A binder for this SCP domain-containing protein from Plagiorchiida faced a chemically mixed surface, where aromatic and aliphatic side chains lay among histidines, charged groups and exposed backbone. The problem was to bury the nonpolar parts without stranding polar groups that would otherwise bond to water.

The target had this sequence: MQFGLGCITLTLLLVSGLSKITEREKHSLLTLHNQAREKALLGKILGQPAALRMPMMVWDDRLAQKAEIWSNKCTVGHDSKSDRADPRWSWVGQNFAAGGSVELGFNLWFNEHSSYNISTLKCNGVCGHYTQIIWADSTSLGCGVTDCPRSTFLYGKSIVCNYGPG

The binder, a nanobody, began as: QVKLQESGGGLVQPGGSLRLSCASSVPIINFYILGWYRQAPGKQRELVAGIFPNNIADYADSVKGRFTISRDDAKNTVFLQMNSLTTEDTAVYYCNANEDDGSSSTNYWGQGTQVTVSS

Predicted complex (target, then binder):
Amino acid sequence: MQFGLGCITLTLLLVSGLSKITEREKHSLLTLHNQAREKALLGKILGQPAALRMPMMVWDDRLAQKAEIWSNKCTVGHDSKSDRADPRWSWVGQNFAAGGSVELGFNLWFNEHSSYNISTLKCNGVCGHYTQIIWADSTSLGCGVTDCPRSTFLYGKSIVCNYGPG
Amino acid sequence: QVKLQESGGGLVQPGGSLRLSCASSVPIINFYILGWYRQAPGKQRELVAGIFPNNIADYADSVKGRFTISRDDAKNTVFLQMNSLTTEDTAVYYCNANEDDGSSSTNYWGQGTQVTVSS
Repeated sequence: MQFGLGCITLTLLLVSGLSKITEREKHSLLTLHNQAREKALLGKILGQPAALRMPMMVWDDRLAQKAEIWSNKCTVGHDSKSDRADPRWSWVGQNFAAGGSVELGFNLWFNEHSSYNISTLKCNGVCGHYTQIIWADSTSLGCGVTDCPRSTFLYGKSIVCNYGPG
Repeated sequence: QVKLQESGGGLVQPGGSLRLSCASSVPIINFYILGWYRQAPGKQRELVAGIFPNNIADYADSVKGRFTISRDDAKNTVFLQMNSLTTEDTAVYYCNANEDDGSSSTNYWGQGTQVTVSS
């Protein structure tokens, strides 16, 4: 009786230790980005003028795979330009957040609009995450999310989104 | 050039309190994440407390309820209020600031301030 072959294949796929983005989180991040971009197009962001164009972004699995790799490091900050590079674009942008949910992380980025003056191109604080979200040339989004052990990362989730182009 | 300068350390008895300050040579609103780390002799540096721009803070389990991180953007200063100190809190405490431009980040460190909790 050769019964072990079918059972063993499932055990060979055991990935130790680290989570990856869920379908709910993927849907939420893409939707939140495109809702923010729609608000920008319609002039509905408080303190900001309407954008002339703001195409919807589509999910990109290669961007997401690289974002997942960085998210799994459970480290505050960004990977290098070369680590996230993609030959389709000269620049891949990235937003990083930490927090208990992807919605809280996205709100941290988006609320930077209150510090940004597009008429003068001045920022009173940190604005680079907001300006990446509403960057009209960005066509592609891919994110990674990791539930980090508190022994290595106090903030809970590491949330990384890559943008093509950035 | 970004410089961070800690102050407020010293010798204190168990159960006592200290307030650490970290003065920045540049506006702290330009930093994405501010934090306090500590390193006891023979141990790895560990994150004690961190704070995001919207005053969202988090703490190591060993200090929750005893320590409070705060920021004063007008004074370009980050604080760590440390209450109910124990000998296990003895360490060099470091201020850290993460500057994030949306595509890359830089971490700046202070030189540290000694906290000693002993009878």

Residues were numbered sequentially along each chain, not by an antibody scheme. Every structure and outcome here was a computed view of the interface, not a laboratory measurement. Each design was made from the baseline, the best binder up to that point, and compared with it.

Substituting Y to M at position 32, in CDR1, made predicted binding much weaker. The tyrosine had lain against the target's F96 and H129 while hydrogen bonding to W109 and the backbone of F96. With methionine, the binder could not be placed reliably. A flexible thioether offers neither a flat ring nor a hydroxyl, and this site probably depended on one or both.

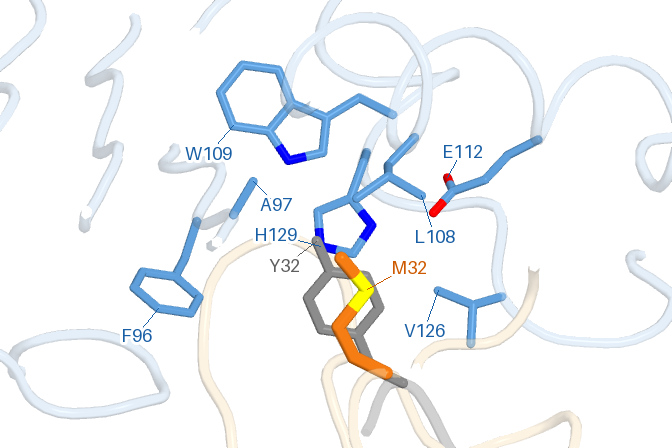
Y to M at position 32 near target F96, W109 and H129, with the old side chain gray, the new one orange and target residues blue. Each close-up shows one of several predicted models, with close polar atoms joined by dashes; the text counts only contacts that most of the models share.

Introducing F to Y at position 31 and I to K at position 33 sharply decreased predicted affinity. In the baseline, these CDR1 residues had respectively grazed the target's V126 and rested against its V76, but the new design had no dependable binding geometry. Placing a charge beside valine could have been costly, although the added hydroxyl could not be excluded as a cause.

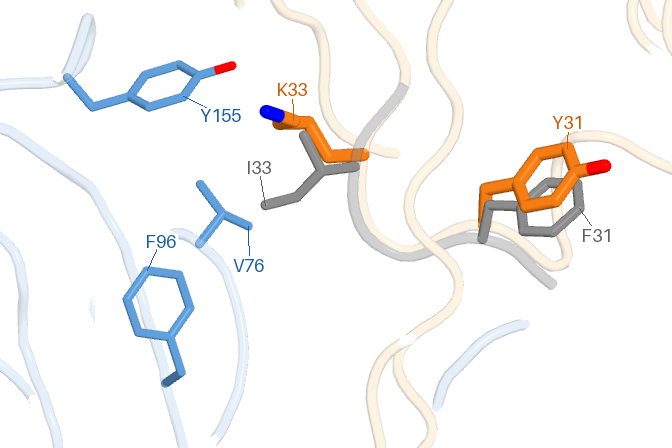
F to Y at position 31 and I to K at position 33, with target V76, F96 and Y155.

With I to V at position 29 installed, the nanobody was predicted to be a roughly equivalent binder. Isoleucine had leaned on the target's N124, whereas the shorter valine only brushed G125 and V126. This CDR1 position apparently tolerated a small loss of hydrocarbon, and the baseline stayed unchanged.

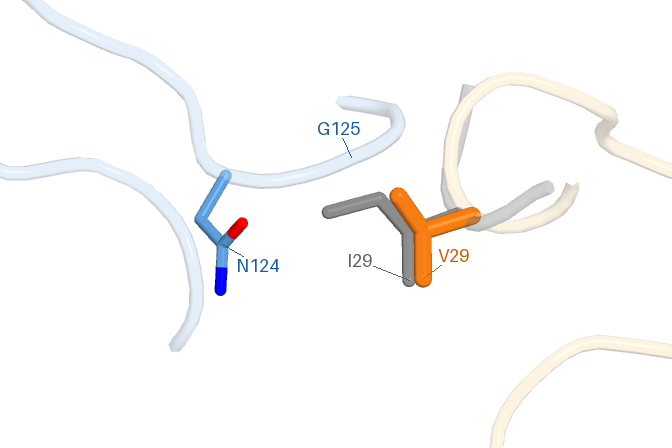
I to V at position 29, with target N124 and G125.

Checked in silico, F to L at position 31 with S to R at position 105 looked like a major downgrade. The phenylalanine had only skimmed the target's V126, and the CDR3 serine its G77 and H78, yet no convincing complex emerged after their replacement. Those faint contacts did not explain the loss, though a long cation might have fitted poorly near the target's H78 and R84.

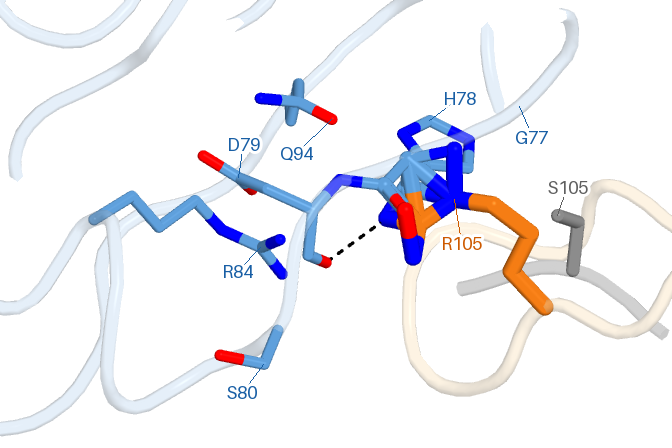
S to R at position 105, with target G77, H78, D79 and R84.

For G to N at position 102, in CDR3, the computed verdict was favorable. Glycine had made only glancing contacts around the target's Q94 and H129. Asparagine settled against G128, hydrogen bonded to Q132 and formed a backbone-to-backbone bond with Q94, so a compact amide seemed to suit this polar niche. Elsewhere, the binder's K64 no longer lay near the like-charged R150 of the target, and its N98 loosened from V76. This design became the baseline.

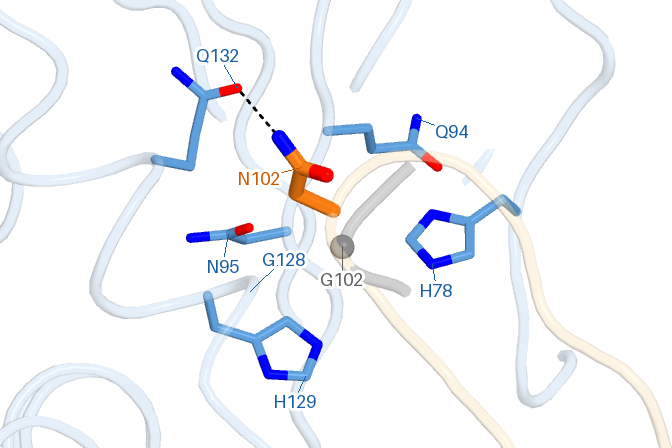
G to N at position 102, with target Q94, G128 and Q132.

Combining I to N at position 29 with S to T at position 103 was expected to lower affinity. Asparagine exchanged the isoleucine's packing against target N124 and G125 for a hydrogen bond to N124. Threonine in CDR3 preserved both the serine's backbone bond to target R84 and its contact with W91. The trade at position 29 was a plausible cause, but contacts also shifted elsewhere, including the binder's F52 leaving target A98.

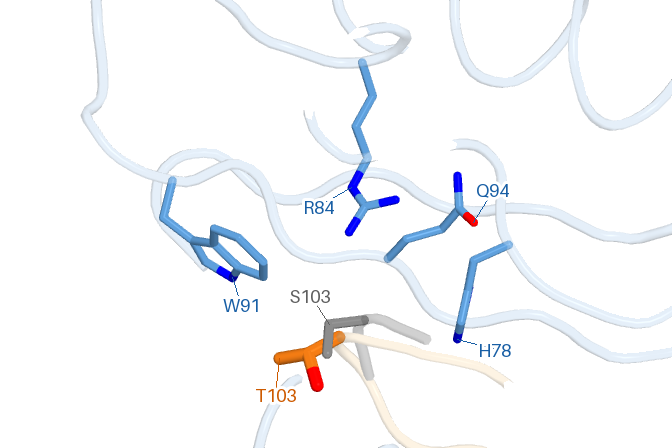
S to T at position 103, with target R84, W91 and Q94.

Changing S to G at position 103 made predicted binding essentially no different. Contact with the target's W91 disappeared, but the bond to R84 survived because it came from the main chain. The serine side chain thus seemed dispensable, though the substitution was not adopted here.

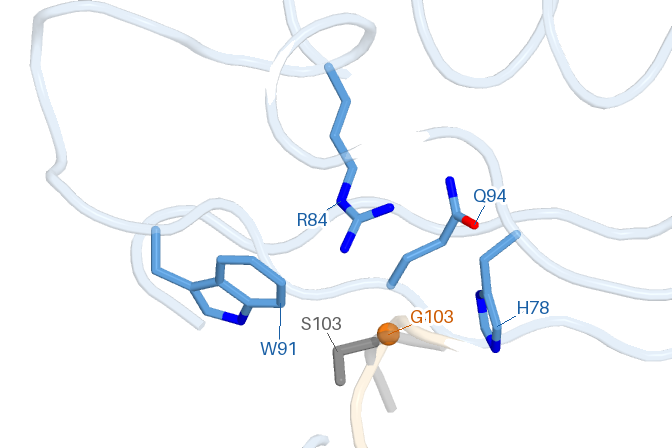
S to G at position 103, with target R84 and W91.

Introducing N to P at position 98 and S to E at position 103 greatly decreased modelled affinity. The asparagine had lightly touched target V76 and the serine had engaged R84 and W91, but the altered binder found no reliable placement. Proline could have distorted the base of CDR3, or glutamate could have been too large for its site, despite the arginine nearby.

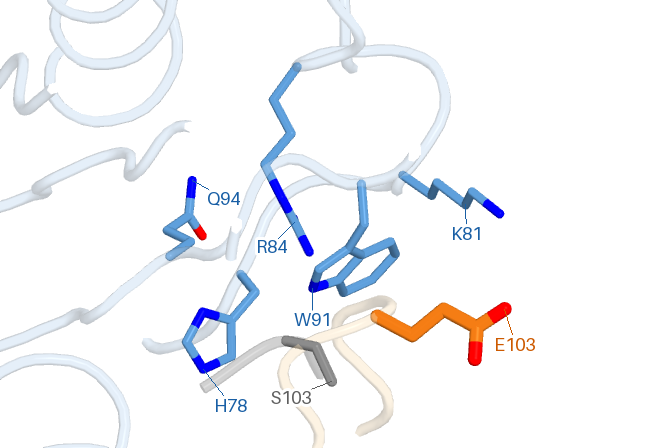
S to E at position 103, with target K81, R84 and W91.

With N to W at position 102, the nanobody was predicted to be a far inferior binder. The asparagine's interactions with target Q94, G128 and Q132 vanished, and tryptophan made no lasting contact in their place. The binder's Y59 also lost its backbone bond to target R150. A niche that accepted glycine and favored asparagine probably had no room for an indole.

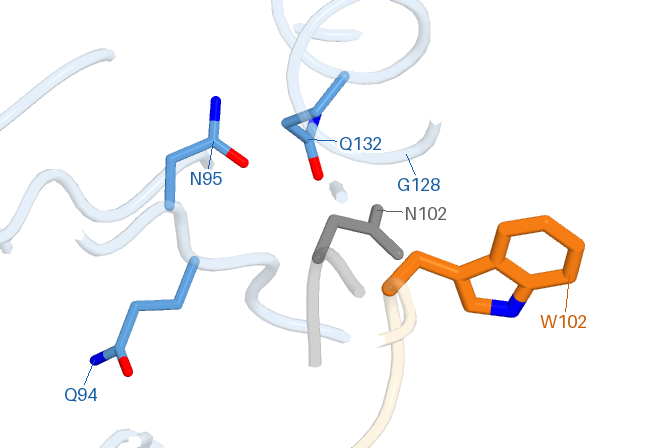
N to W at position 102, with target Q94, G128 and Q132.

In silico, D to Y at position 58 with S to G at position 103 looked like a major upgrade. The CDR2 aspartate had formed a salt bridge with target R150 and touched Y155. Tyrosine gave up the bridge but lay against both L154 and Y155, while the binder's N54 gained contact with target L108. G103 again kept the backbone bond to R84. Since that glycine alone had been neutral, the tyrosine probably supplied the gain, burying nonpolar surface worth more than an ion pair competing with water. Both substitutions entered the baseline.

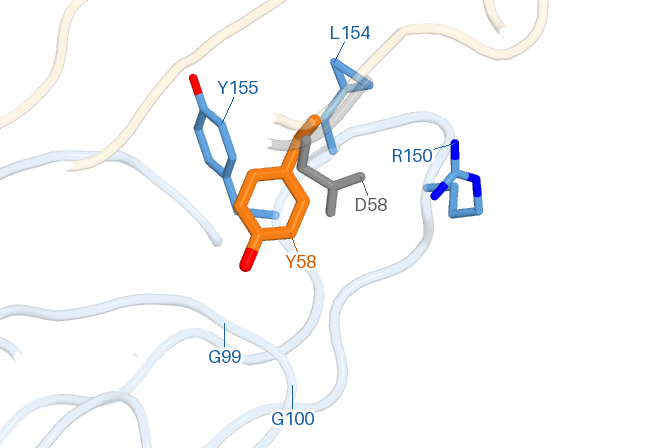
D to Y at position 58, with target R150, L154 and Y155.

For I to P at position 29 with Y to L at position 58, the predicted verdict was strongly unfavorable. Proline retreated from target N124 and merely grazed G125 and V126. Leucine met A98 instead of L154 and Y155, and the binder's L47 and F52 also parted from Y155. The cluster around that target ring appeared to have unravelled, though either substitution could have contributed.

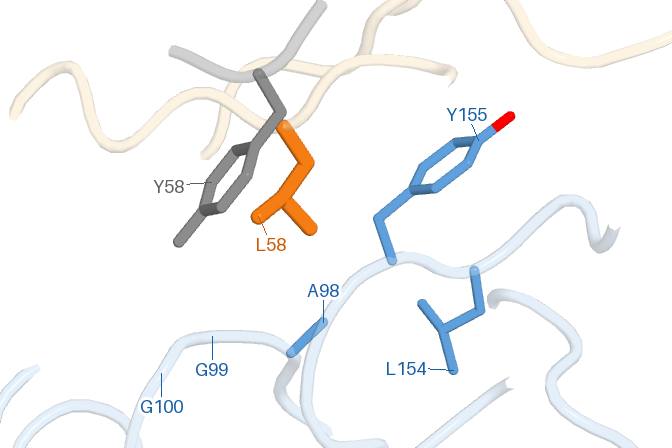
Y to L at position 58, with target A98, L154 and Y155.

The pairing of G to Q at position 50 and S to L at position 105 was expected to lower affinity severely. Both replaced faint contacts with closer ones: the CDR2 glutamine hydrogen bonded to target Y155, and leucine pressed against G77 and H78. However, the binder's L47, F52 and N54 lost their contacts with target Y155, A98 and L108, respectively. The added bulk may have pried apart neighbors that already fitted.

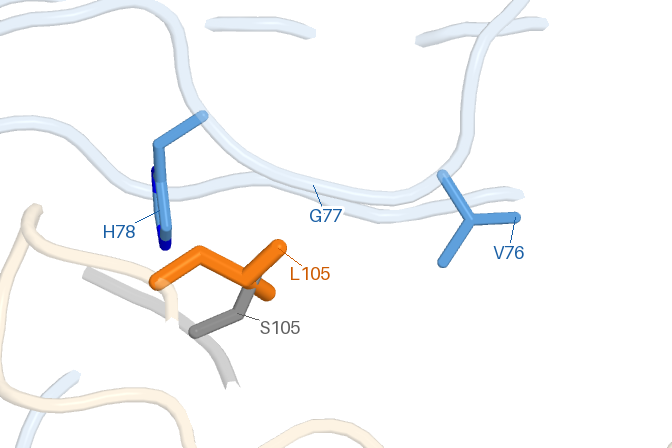
S to L at position 105, with target V76, G77 and H78.

Substituting Y to L at position 58 and D to Q at position 100 made predicted binding much weaker. Leucine kept the contact with target Y155 but not L154. In CDR3, glutamine retained the aspartate's hydrogen bonds to target H78 and H129, but lost its charge and its close fit against H129. The binder's Y32 also lost its bond to target W109. Neither substitution was isolated, though this repeated decline with leucine suggested that hydrophobicity alone was insufficient at position 58.

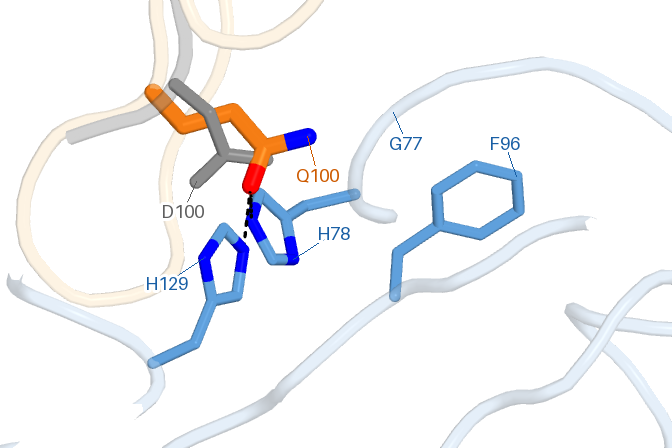
D to Q at position 100, with target H78 and H129.

Introducing F to L at position 31 alone left predicted affinity about unchanged, and the baseline stood. Like phenylalanine, leucine only skirted target V126. Elsewhere, the bond from binder Y32 to target W109 was lost, while binder I33 reached F96 and S105 bonded to the backbone of H78. This tolerance pointed to R105 as the likelier cause of the earlier paired decline, although the baseline had since changed.

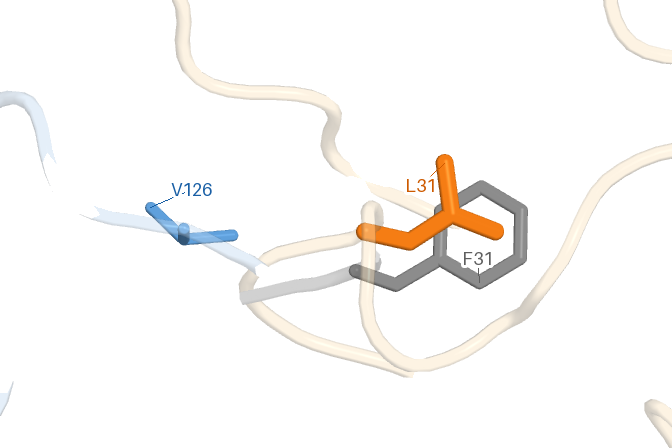
F to L at position 31, with target V126.

With P to H at position 53 and N to Y at position 98 installed, the nanobody was predicted to be a superior binder. The CDR2 proline had scarcely reached target L108, whereas histidine nestled against L108, E112 and V126 and hydrogen bonded to E112. Tyrosine turned a marginal contact with target V76 into firm packing against V76 and G77. Both rings seemed to fill underused space, so neither could take sole credit. Both were retained.

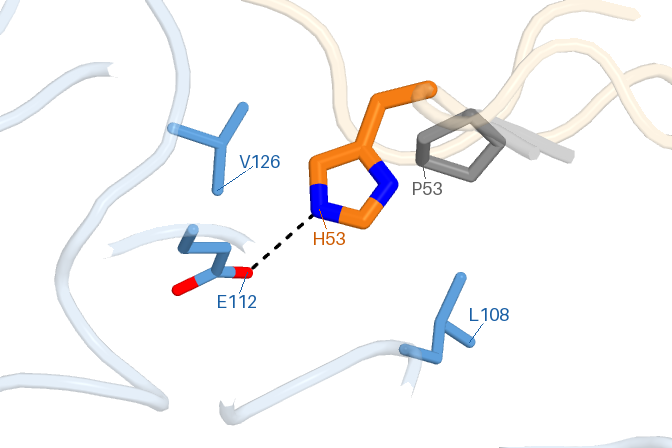
P to H at position 53, with target L108, E112 and V126.

That design was the best overall, with a confidently modelled interface and much stronger predicted binding than the start. It carried H53, Y58, Y98, N102 and G103: QVKLQESGGGLVQPGGSLRLSCASSVPIINFYILGWYRQAPGKQRELVAGIFHNNIAYYADSVKGRFTISRDDAKNTVFLQMNSLTTEDTAVYYCNAYEDDNGSSTNYWGQGTQVTVSS

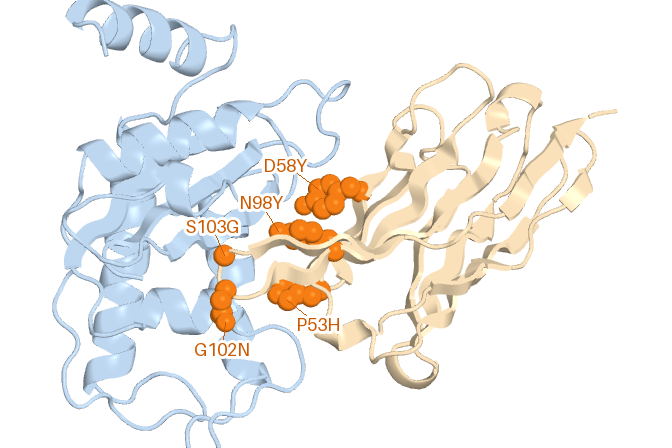
The final complex, with the target pale blue, the binder pale orange and side chains that differ from the start as orange spheres.

The predictions favored a binder anchored by Y32, with its ring against target F96 and H129 and its hydrogen bonds intact, and by a tyrosine at position 58 joining L47 and F52 around target L154 and Y155. They favored H53 and Y98 as a pair, reaching target E112 and V76. The best design also kept nonpolar residues at positions 29 and 33, D100 against the target's histidines, and D61 paired with target R150. Position 102 preferred a compact amide, although its contacts were not evident in the final model, and position 103 needed no side chain. The predictions disfavored methionine at position 32 and tryptophan at 102. Less certainly, since these were tried only in pairs, they argued against leucine at 58, proline at 29 or 98, asparagine at 29, charge at 33 or 103, glutamine at 100, and added bulk at 50 or 105.